Edits to a minibinder against a DUF3768 domain

An isoleucine on a strand of the target offers a binder two things at once: a nonpolar side chain to lean on and a backbone to form hydrogen bonds with. It belongs to a DUF3768 domain-containing protein from Sphingomonadales, and beside it runs a helix whose largely nonpolar face ends in arginines.

The target sequence, which may be one domain of the protein, is: MTIPAIERIARLNDRCRQGLDPNARIMVTRNCLARLTGDDVGIAEVLAQAELLAAVRRYAFKPGDGPERDFGGFDLKGERIFFKIDYYDLALEFGSDDPSDASITRRVLTVMLAEDY

The starting binder, 92 residues long, is: SRRRRIALLRQAANVIGERFDDEEEKRAFKAIMHALLDELAANPDGDPEELQSRFAAKGAGLSPRFRQVLADNLEEAVLFANNLIVPDEPDR

Co-folded model of the target and the binder:
């Protein structure tokens, strides 16, 4: 029994979302961080990043969400947050030729305000 | 730099630890997080999943909320220390 390519992509996306892909790039937009940091005491970015990534890791995909589990949205501290995973070649120049093949694909997880999307 | 990121994580661990009402939980959270950060400083090539699992186990016997908060912060610490969370703007 082989796992369909779509589900293989989705499982790689789950690992990326859960911080288990050491080759991934995780980006949080400056606008998203600024909106969430409130008063800054030097560590506000670290705290906001931790809170955002905890929410992304625990995101519960719903029926009707795309089969790749590459996009989601949630509310945090009164803000609507989106995340998406994009698939690039290892040089980050073009889209990956095969997103189900981790050896040629670099995933970029971007966390942003809905208005940044 | 890695040294700066770990220094920020130490400060964050203290802030988050103080958010527990229970004194045993405050001390345990800070101790576990600082032990992870000591290991991350000494061994930059550690396996993220192994580190998270091993240090999360140190919270066994504490409340479910404590264990959830600990797991979330162990993961972020490993990612941030290893520069796996980057801003979309130029380096500072």
């Amino acid at each position: 029994m082989t796992i369909p390519a779509i589900e293989r992509i989705a499982r790689l996306n789950d690992r990326c979302r859960q911080g288990l892909d050491p080759n991934a790039r995780i980006m949080v937009t400056r606008n998203c961080l600024a909106r969430l940091t409130g008063d800054d005491v030097g560590i506000a970015e670290v705290l906001a990043q931790a809170e955002l990534l905890a929410a992304v890791r625990r995101y519960a995909f719903k029926p009707g969400d795309g089969p790749e589990r590459d996009f989601g949205g949630f509310d945090l501290k009164g803000e609507r947050i989106f995340f998406k995973i994009d698939y690039y070649d290892l040089a980050l120049e073009f889209g990956s030729d095969d997103p189900s093949d981790a050896s040629i694909t670099r995933r970029v997880l971007t966390v942003m305000l809905a208005e940044d999307y | 730099s890695r040294r700066r990121r770990i220094a920020l994580l130490r400060q964050a661990a203290n802030v988050i630890g103080e958010r527990f009402d229970d004194e045993e939980e405050k001390r345990a959270f800070k101790a576990i997080m600082h032990a992870l950060l000591d290991e991350l400083a000494a061994n930059p090539d550690g396996d993220p999943e192994e580190l998270q699992s091993r240090f999360a186990a140190k919270g066994a016997g504490l409340s479910p909320r404590f264990r959830q908060v600990l797991a979330d912060n162990l993961e972020e610490a490993v990612l941030f220390a290893n520069n796996l969370i980057v801003p979309d703007e130029p380096d500072r």

All structures and binding outcomes here come from computation, and none has been measured. The binder's first and fourth helices lie against the target helix, while its strand pairs with the target strand at that isoleucine, Ile26, and at Val28. Each variant is made from the best design so far, the incumbent, and compared with it.

What happens when binder Ala12, which rests on target Val46 from the first helix, changes to Ile? The variant is expected to be a weaker binder than the start. It has no reliable docked position, so its contacts are unknown, but a branched side chain may be too bulky here.

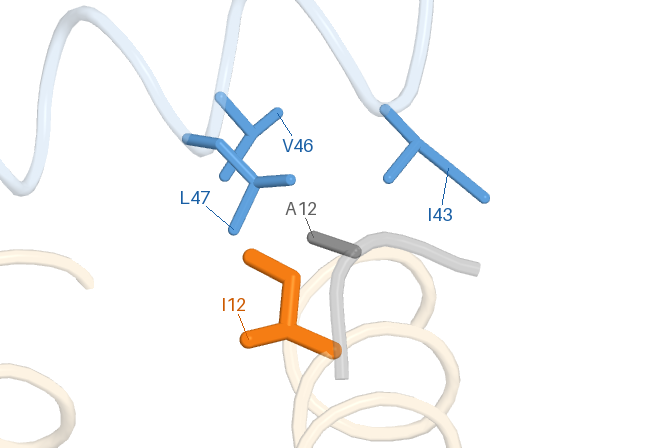
Binder Ala12 to Ile is shown with the old side chain in gray, the new one in orange, and target Ile43, Val46 and Leu47 in blue. In every panel, a dashed line is a polar contact in that particular model; a bond that most other predictions lack is treated as absent in the text.

Binder Gln11, next door, lies against target Ile43, so how does Gln11 to Ile fare? It is inferior by the score, and the start remains the incumbent. Pairing two isoleucines sounds reasonable, but the variant cannot be placed with confidence, leaving no contacts to explain the result.

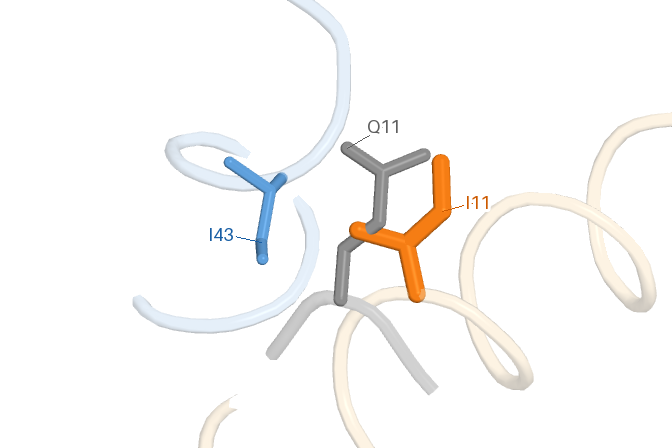
Binder Gln11 to Ile appears beside target Ile43.

How does binder Ala12 to Met, which brings a long, flexible side chain to target Val46, compare with the start? A weaker binder is expected, again with an uncertain placement. Since branched and unbranched replacements both lose, space at this position is probably limited.

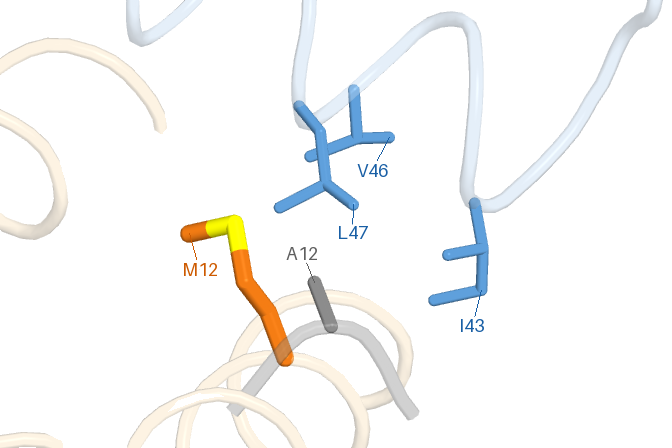
Binder Ala12 to Met is drawn with target Ile43, Val46 and Leu47.

What comes of combining binder Gln11 to Val, Ile16 to Met and Asp88 to Arg? In the first helix, Gln11 touches target Ile43 and Ile16 touches target Leu47, while Asp88, in the tail loop, meets target Thr29 and hydrogen-bonds to the backbone of target Arg30. The combination is inferior by the score and is dropped. No dependable complex emerges. The new arginine might be repelled by Arg30, but no single edit can be blamed.

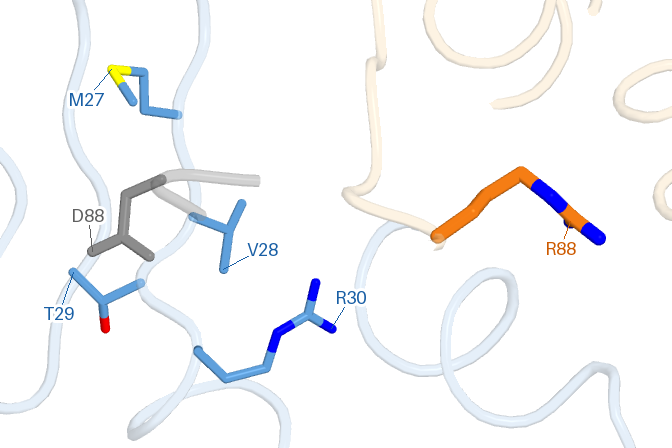
Binder Asp88 to Arg is shown near target Met27, Val28, Thr29 and Arg30, with the variant laid onto the earlier design's pose.

Binder Glu75, in the fourth helix, forms a salt bridge with target Arg57 and a hydrogen bond to the backbone of target Gly19. What does Glu75 to Ser do? This variant is expected to be a far stronger binder and becomes the incumbent. Serine only grazes target Gln18, Gly19 and Arg57, and the salt bridge from binder Glu89 to target Arg30 also disappears. These losses do not explain the gain, though a shorter side chain may let the helix settle more comfortably.

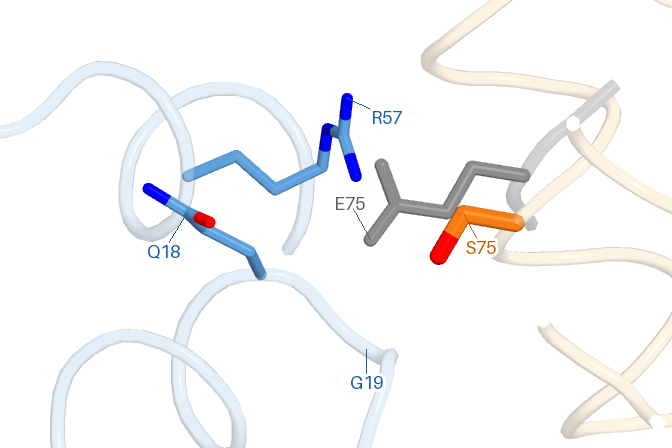
Binder Glu75 to Ser is seen with target Gln18, Gly19 and Arg57.

In the binder's strand, Ile85 nestles against target Ile26 and Leu53. What is the effect of Ile85 to Tyr? By the score it is inferior, so isoleucine stays. Tyrosine hardly reaches Ile26, and binder Leu84 loses its backbone hydrogen bond to that residue, although the fourth helix gains contacts with target Gln49 and Leu53. The ring seems to fit poorly where isoleucine sat.

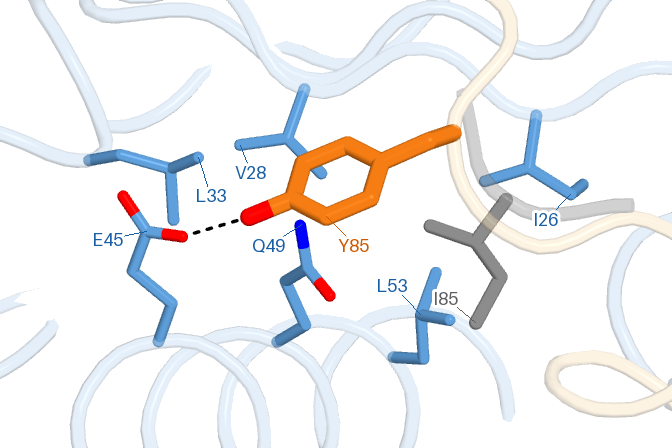
Binder Ile85 to Tyr appears among target Ile26, Val28, Leu33, Glu45, Gln49 and Leu53.

What about binder Asp91 to Glu, at a tail position with no lasting target contact? The score is essentially unchanged, and the edit is not kept. Glutamate finds no steady partner either, which is consistent with preserving a charge away from the interface.

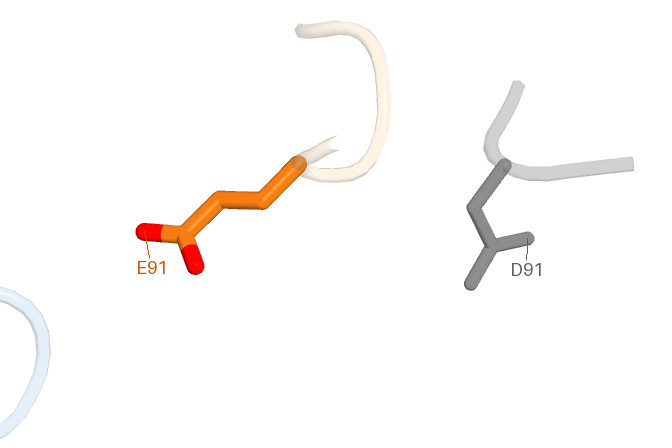
Binder Asp91 to Glu is shown with the old binder laid onto the new pose and no target residue near enough to draw.

How does binder Ile85 to Trp fare at the contact with target Ile26 and Leu53? Predicted binding is about the same, and the incumbent stands. The binder shifts, however, and tryptophan lies against target Arg25, Leu92 and Val108. Its backbone hydrogen-bonds to Ile26, while binder Leu84 and Val86 lose their bonds to that residue. The large ring's new packing may offset what is lost, so an even outcome can conceal a different arrangement.

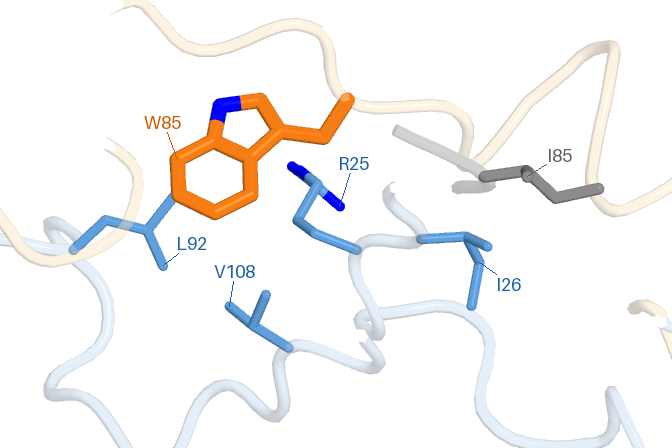
Binder Ile85 to Trp is drawn with target Arg25, Ile26, Leu92 and Val108, the old binder being laid onto the new pose.

And what of binder Ile85 to Gln, a polar replacement for the side chain touching target Ile26 and Leu53? It is expected to be a far weaker binder and is set aside. Glutamine's backbone bonds to Ile26 as binder Val86 loses that bond, but its side chain finds no comparable packing. Taken together, the three replacements suggest that this position needs a well-seated nonpolar surface.

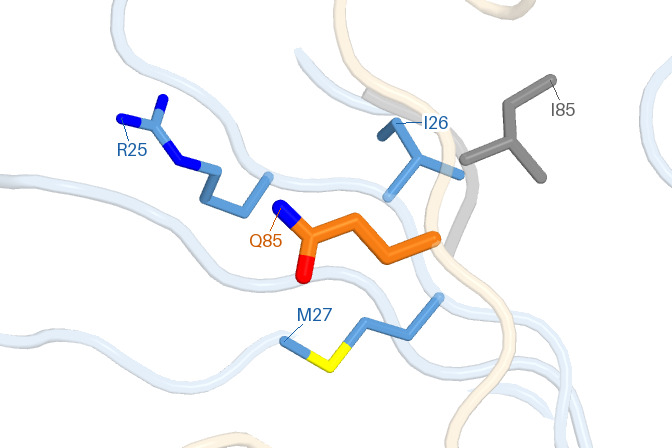
Binder Ile85 to Gln is shown by target Arg25, Ile26 and Met27, with the old binder laid onto the new pose.

Binder Glu76, in the fourth helix, sits against target Ala50. What follows from Glu76 to Met? The variant is far superior by the score and takes over as incumbent. Methionine keeps the Ala50 contact and adds target Gln49. The likely benefit is the removal of a charge from a mostly nonpolar patch, where a carboxylate would shed water without gaining a partner.

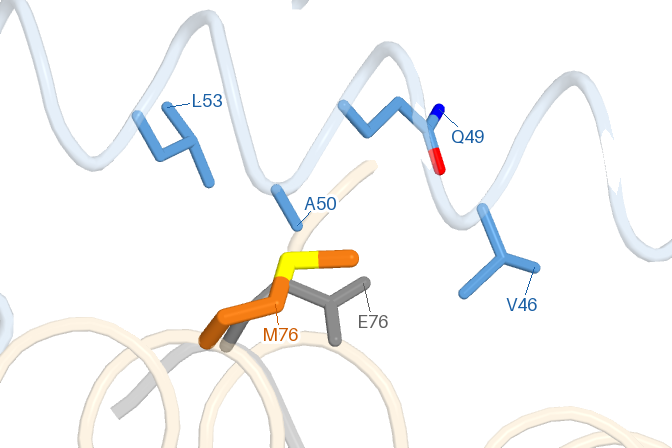
Binder Glu76 to Met faces target Val46, Gln49, Ala50 and Leu53.

What if binder Arg19 to Tyr, Asp72 to Met and Met76 to Ile come together? Arg19 only brushes target Leu47 and Glu51, Asp72 in the fourth helix forms salt bridges with target Arg57 and Arg58, and Met76 covers target Gln49 and Ala50. A far weaker binder is expected, and the incumbent holds. The variant has no trustworthy placement. Removing the acid beside two arginines is a plausible cause, but the edits cannot be separated.

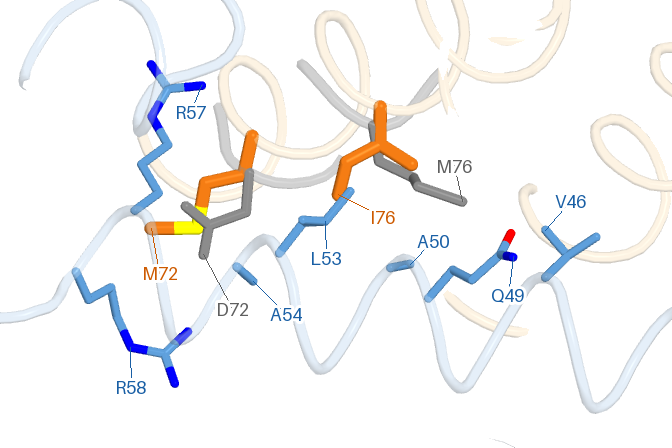
Binder Asp72 to Met and Met76 to Ile are drawn with target Val46, Gln49, Ala50, Leu53, Ala54, Arg57 and Arg58.

Binder Leu79, farther along the fourth helix, touches target Gly19 and Ile26. How does Leu79 to His compare? It is inferior by the score and is not retained. Histidine touches the same residues, and binder Val86 gains target Met27, so the contacts alone give no reason. A polar ring probably suits this spot less than an aliphatic side chain does.

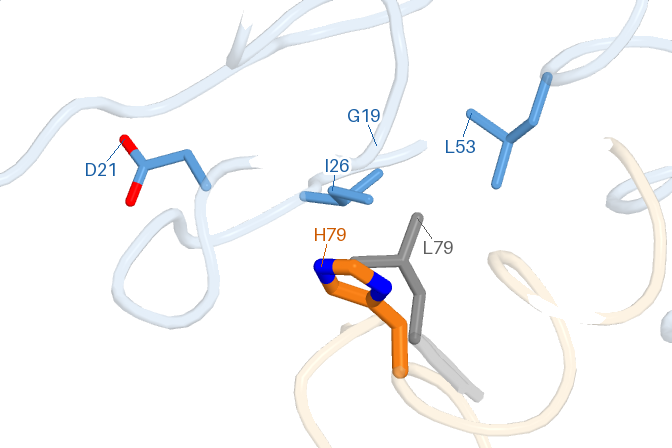
Binder Leu79 to His appears with target Gly19, Asp21, Ile26 and Leu53.

In the incumbent, binder Ala12 only skims target Ile43, Val46 and Leu47. What does Ala12 to Pro bring? The variant is expected to be a weaker binder, so alanine remains. Proline presses on all three residues and some contacts form elsewhere, but binder Leu8 leaves target Gly42 and Val46, and binder Met76 leaves target Gln49. Proline adds bulk and lacks the backbone hydrogen that a helix uses, so it may disturb how the first helix sits.

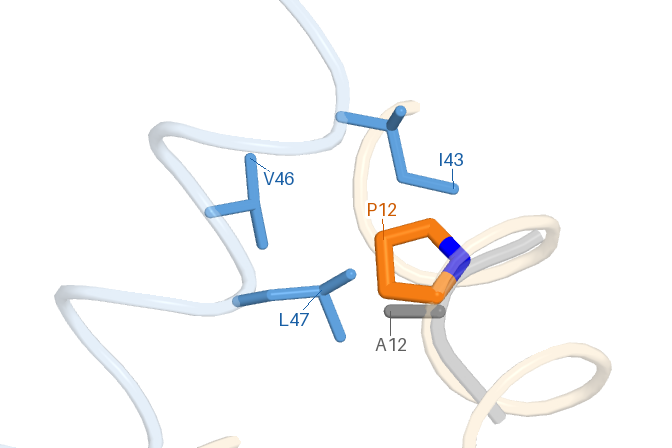
Binder Ala12 to Pro is seen beside target Ile43, Val46 and Leu47.

What happens with binder Leu79 to Ile, which moves the branch point of the side chain touching target Gly19 and Ile26? This is expected to be a stronger binder, and it becomes the incumbent. Isoleucine keeps both contacts and reaches target Leu53. In the binder's third helix, Pro48 now meets target Leu20 and Gln52 bonds to the backbone of target Gln18, while the binder's strand loses some contact with Ile26. Given the histidine result, both nonpolar character and shape appear to matter.

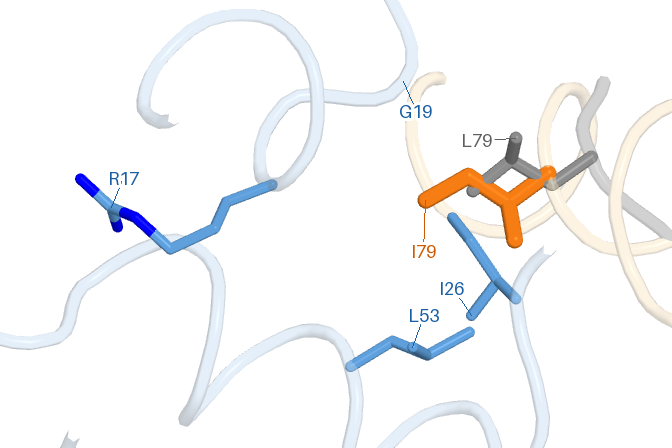
Binder Leu79 to Ile is shown among target Arg17, Gly19, Ile26 and Leu53.

With binder Met76 now resting only on target Ala50, how does Met76 to Ala fare? The two designs are about level by the score, and the incumbent keeps methionine. Alanine touches target Ala50 and Leu53 despite its size. This supports the inference that the earlier gain came mainly from removing glutamate and owed little to methionine's length.

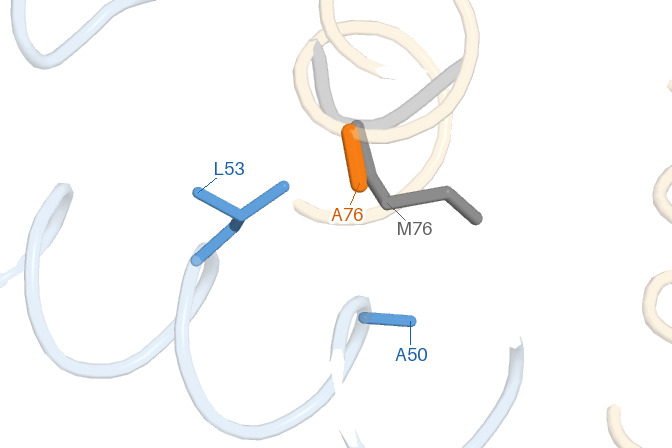
Binder Met76 to Ala is drawn with target Ala50 and Leu53.

What is the result of binder Leu9 to Lys, Pro48 to Gln and Asp72 to Arg? Leu9 lightly touches target Val46, Pro48 lies on target Leu20 and Pro22, and Asp72 pairs with target Arg57 and Arg58. The variant is far inferior by the score and is discarded. Its position on the target is unresolved. An arginine facing two others would probably be repelled, and both variants that replace Asp72 fall sharply, although neither isolates that edit.

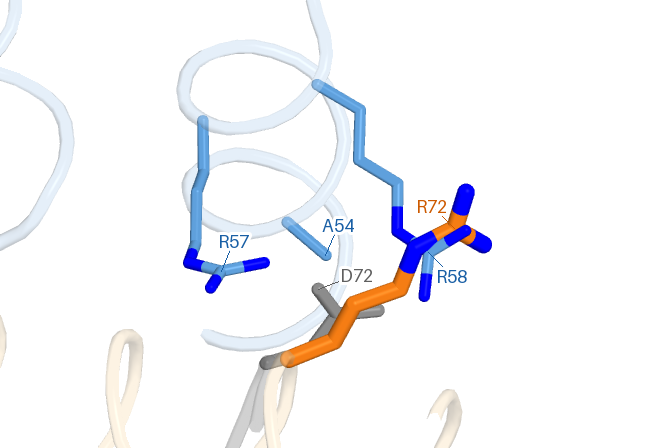
Binder Asp72 to Arg appears near target Ala54, Arg57 and Arg58, with the variant laid onto the earlier design's pose.

How do binder Met76 to Ala, Phe80 to Ile and Pro87 to Tyr fare together? Met76 touches target Ala50, Phe80 in the same helix touches target Val46 and Gln49, and Pro87 in the strand touches target Met27, Thr29 and Arg30. The variant is superior by the score, and all three edits are kept. Ala76 and Ile80 both meet target Ala50 and Leu53, with Ile80 also on Gln49. Tyr87 lies on Met27 and Thr29 and forms backbone hydrogen bonds with target Val28 and Arg30. The first helix gains contacts, while binder Asn83 and Leu84 lose some. Replacing proline frees a backbone amide, which may extend the strand pairing, but the credit cannot be assigned, and the alanine edit alone made little difference.

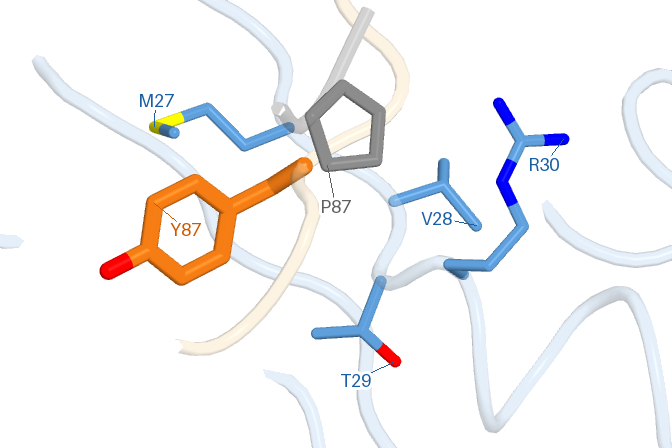
Binder Pro87 to Tyr is shown along target Met27, Val28, Thr29 and Arg30.

This last incumbent is the best design overall and is expected to be a far stronger binder than the start. It carries Glu75 to Ser, Glu76 to Ala (by way of Met), Leu79 to Ile, Phe80 to Ile and Pro87 to Tyr.

Its sequence is: SRRRRIALLRQAANVIGERFDDEEEKRAFKAIMHALLDELAANPDGDPEELQSRFAAKGAGLSPRFRQVLADNLSAAVIIANNLIVYDEPDR

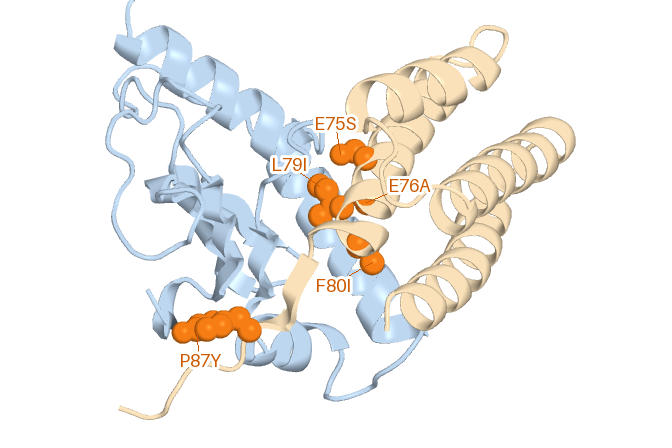
The whole final complex shows the target in pale blue, the binder in pale orange and the side chains that differ from the start as orange spheres.

The predictions favor a binder whose fourth helix presents nonpolar side chains to target Ala50, Leu53 and Ile26: alanine or methionine at binder position 76, isoleucine at 79, and a hydrophobic residue such as isoleucine at 80. At position 75 they favor serine over glutamate, even at the cost of a salt bridge. Binder Asp72, opposite target Arg57 and Arg58, looks worth keeping, though the evidence comes only from combined edits.

Along the target strand from Ile26 to Arg30, the favored design pairs backbones through binder positions 83, 85 and 87, with isoleucine at 85 and tyrosine at 87. Tryptophan at 85 is tolerated in a shifted pose. The first helix covers target Ile43, Val46 and Leu47 and does best, among the variants tried, with binder Gln11 and a small Ala12. The predictions argue against isoleucine at binder position 11, bulk or proline at 12, glutamate at 76, histidine at 79, and tyrosine or especially glutamine at 85.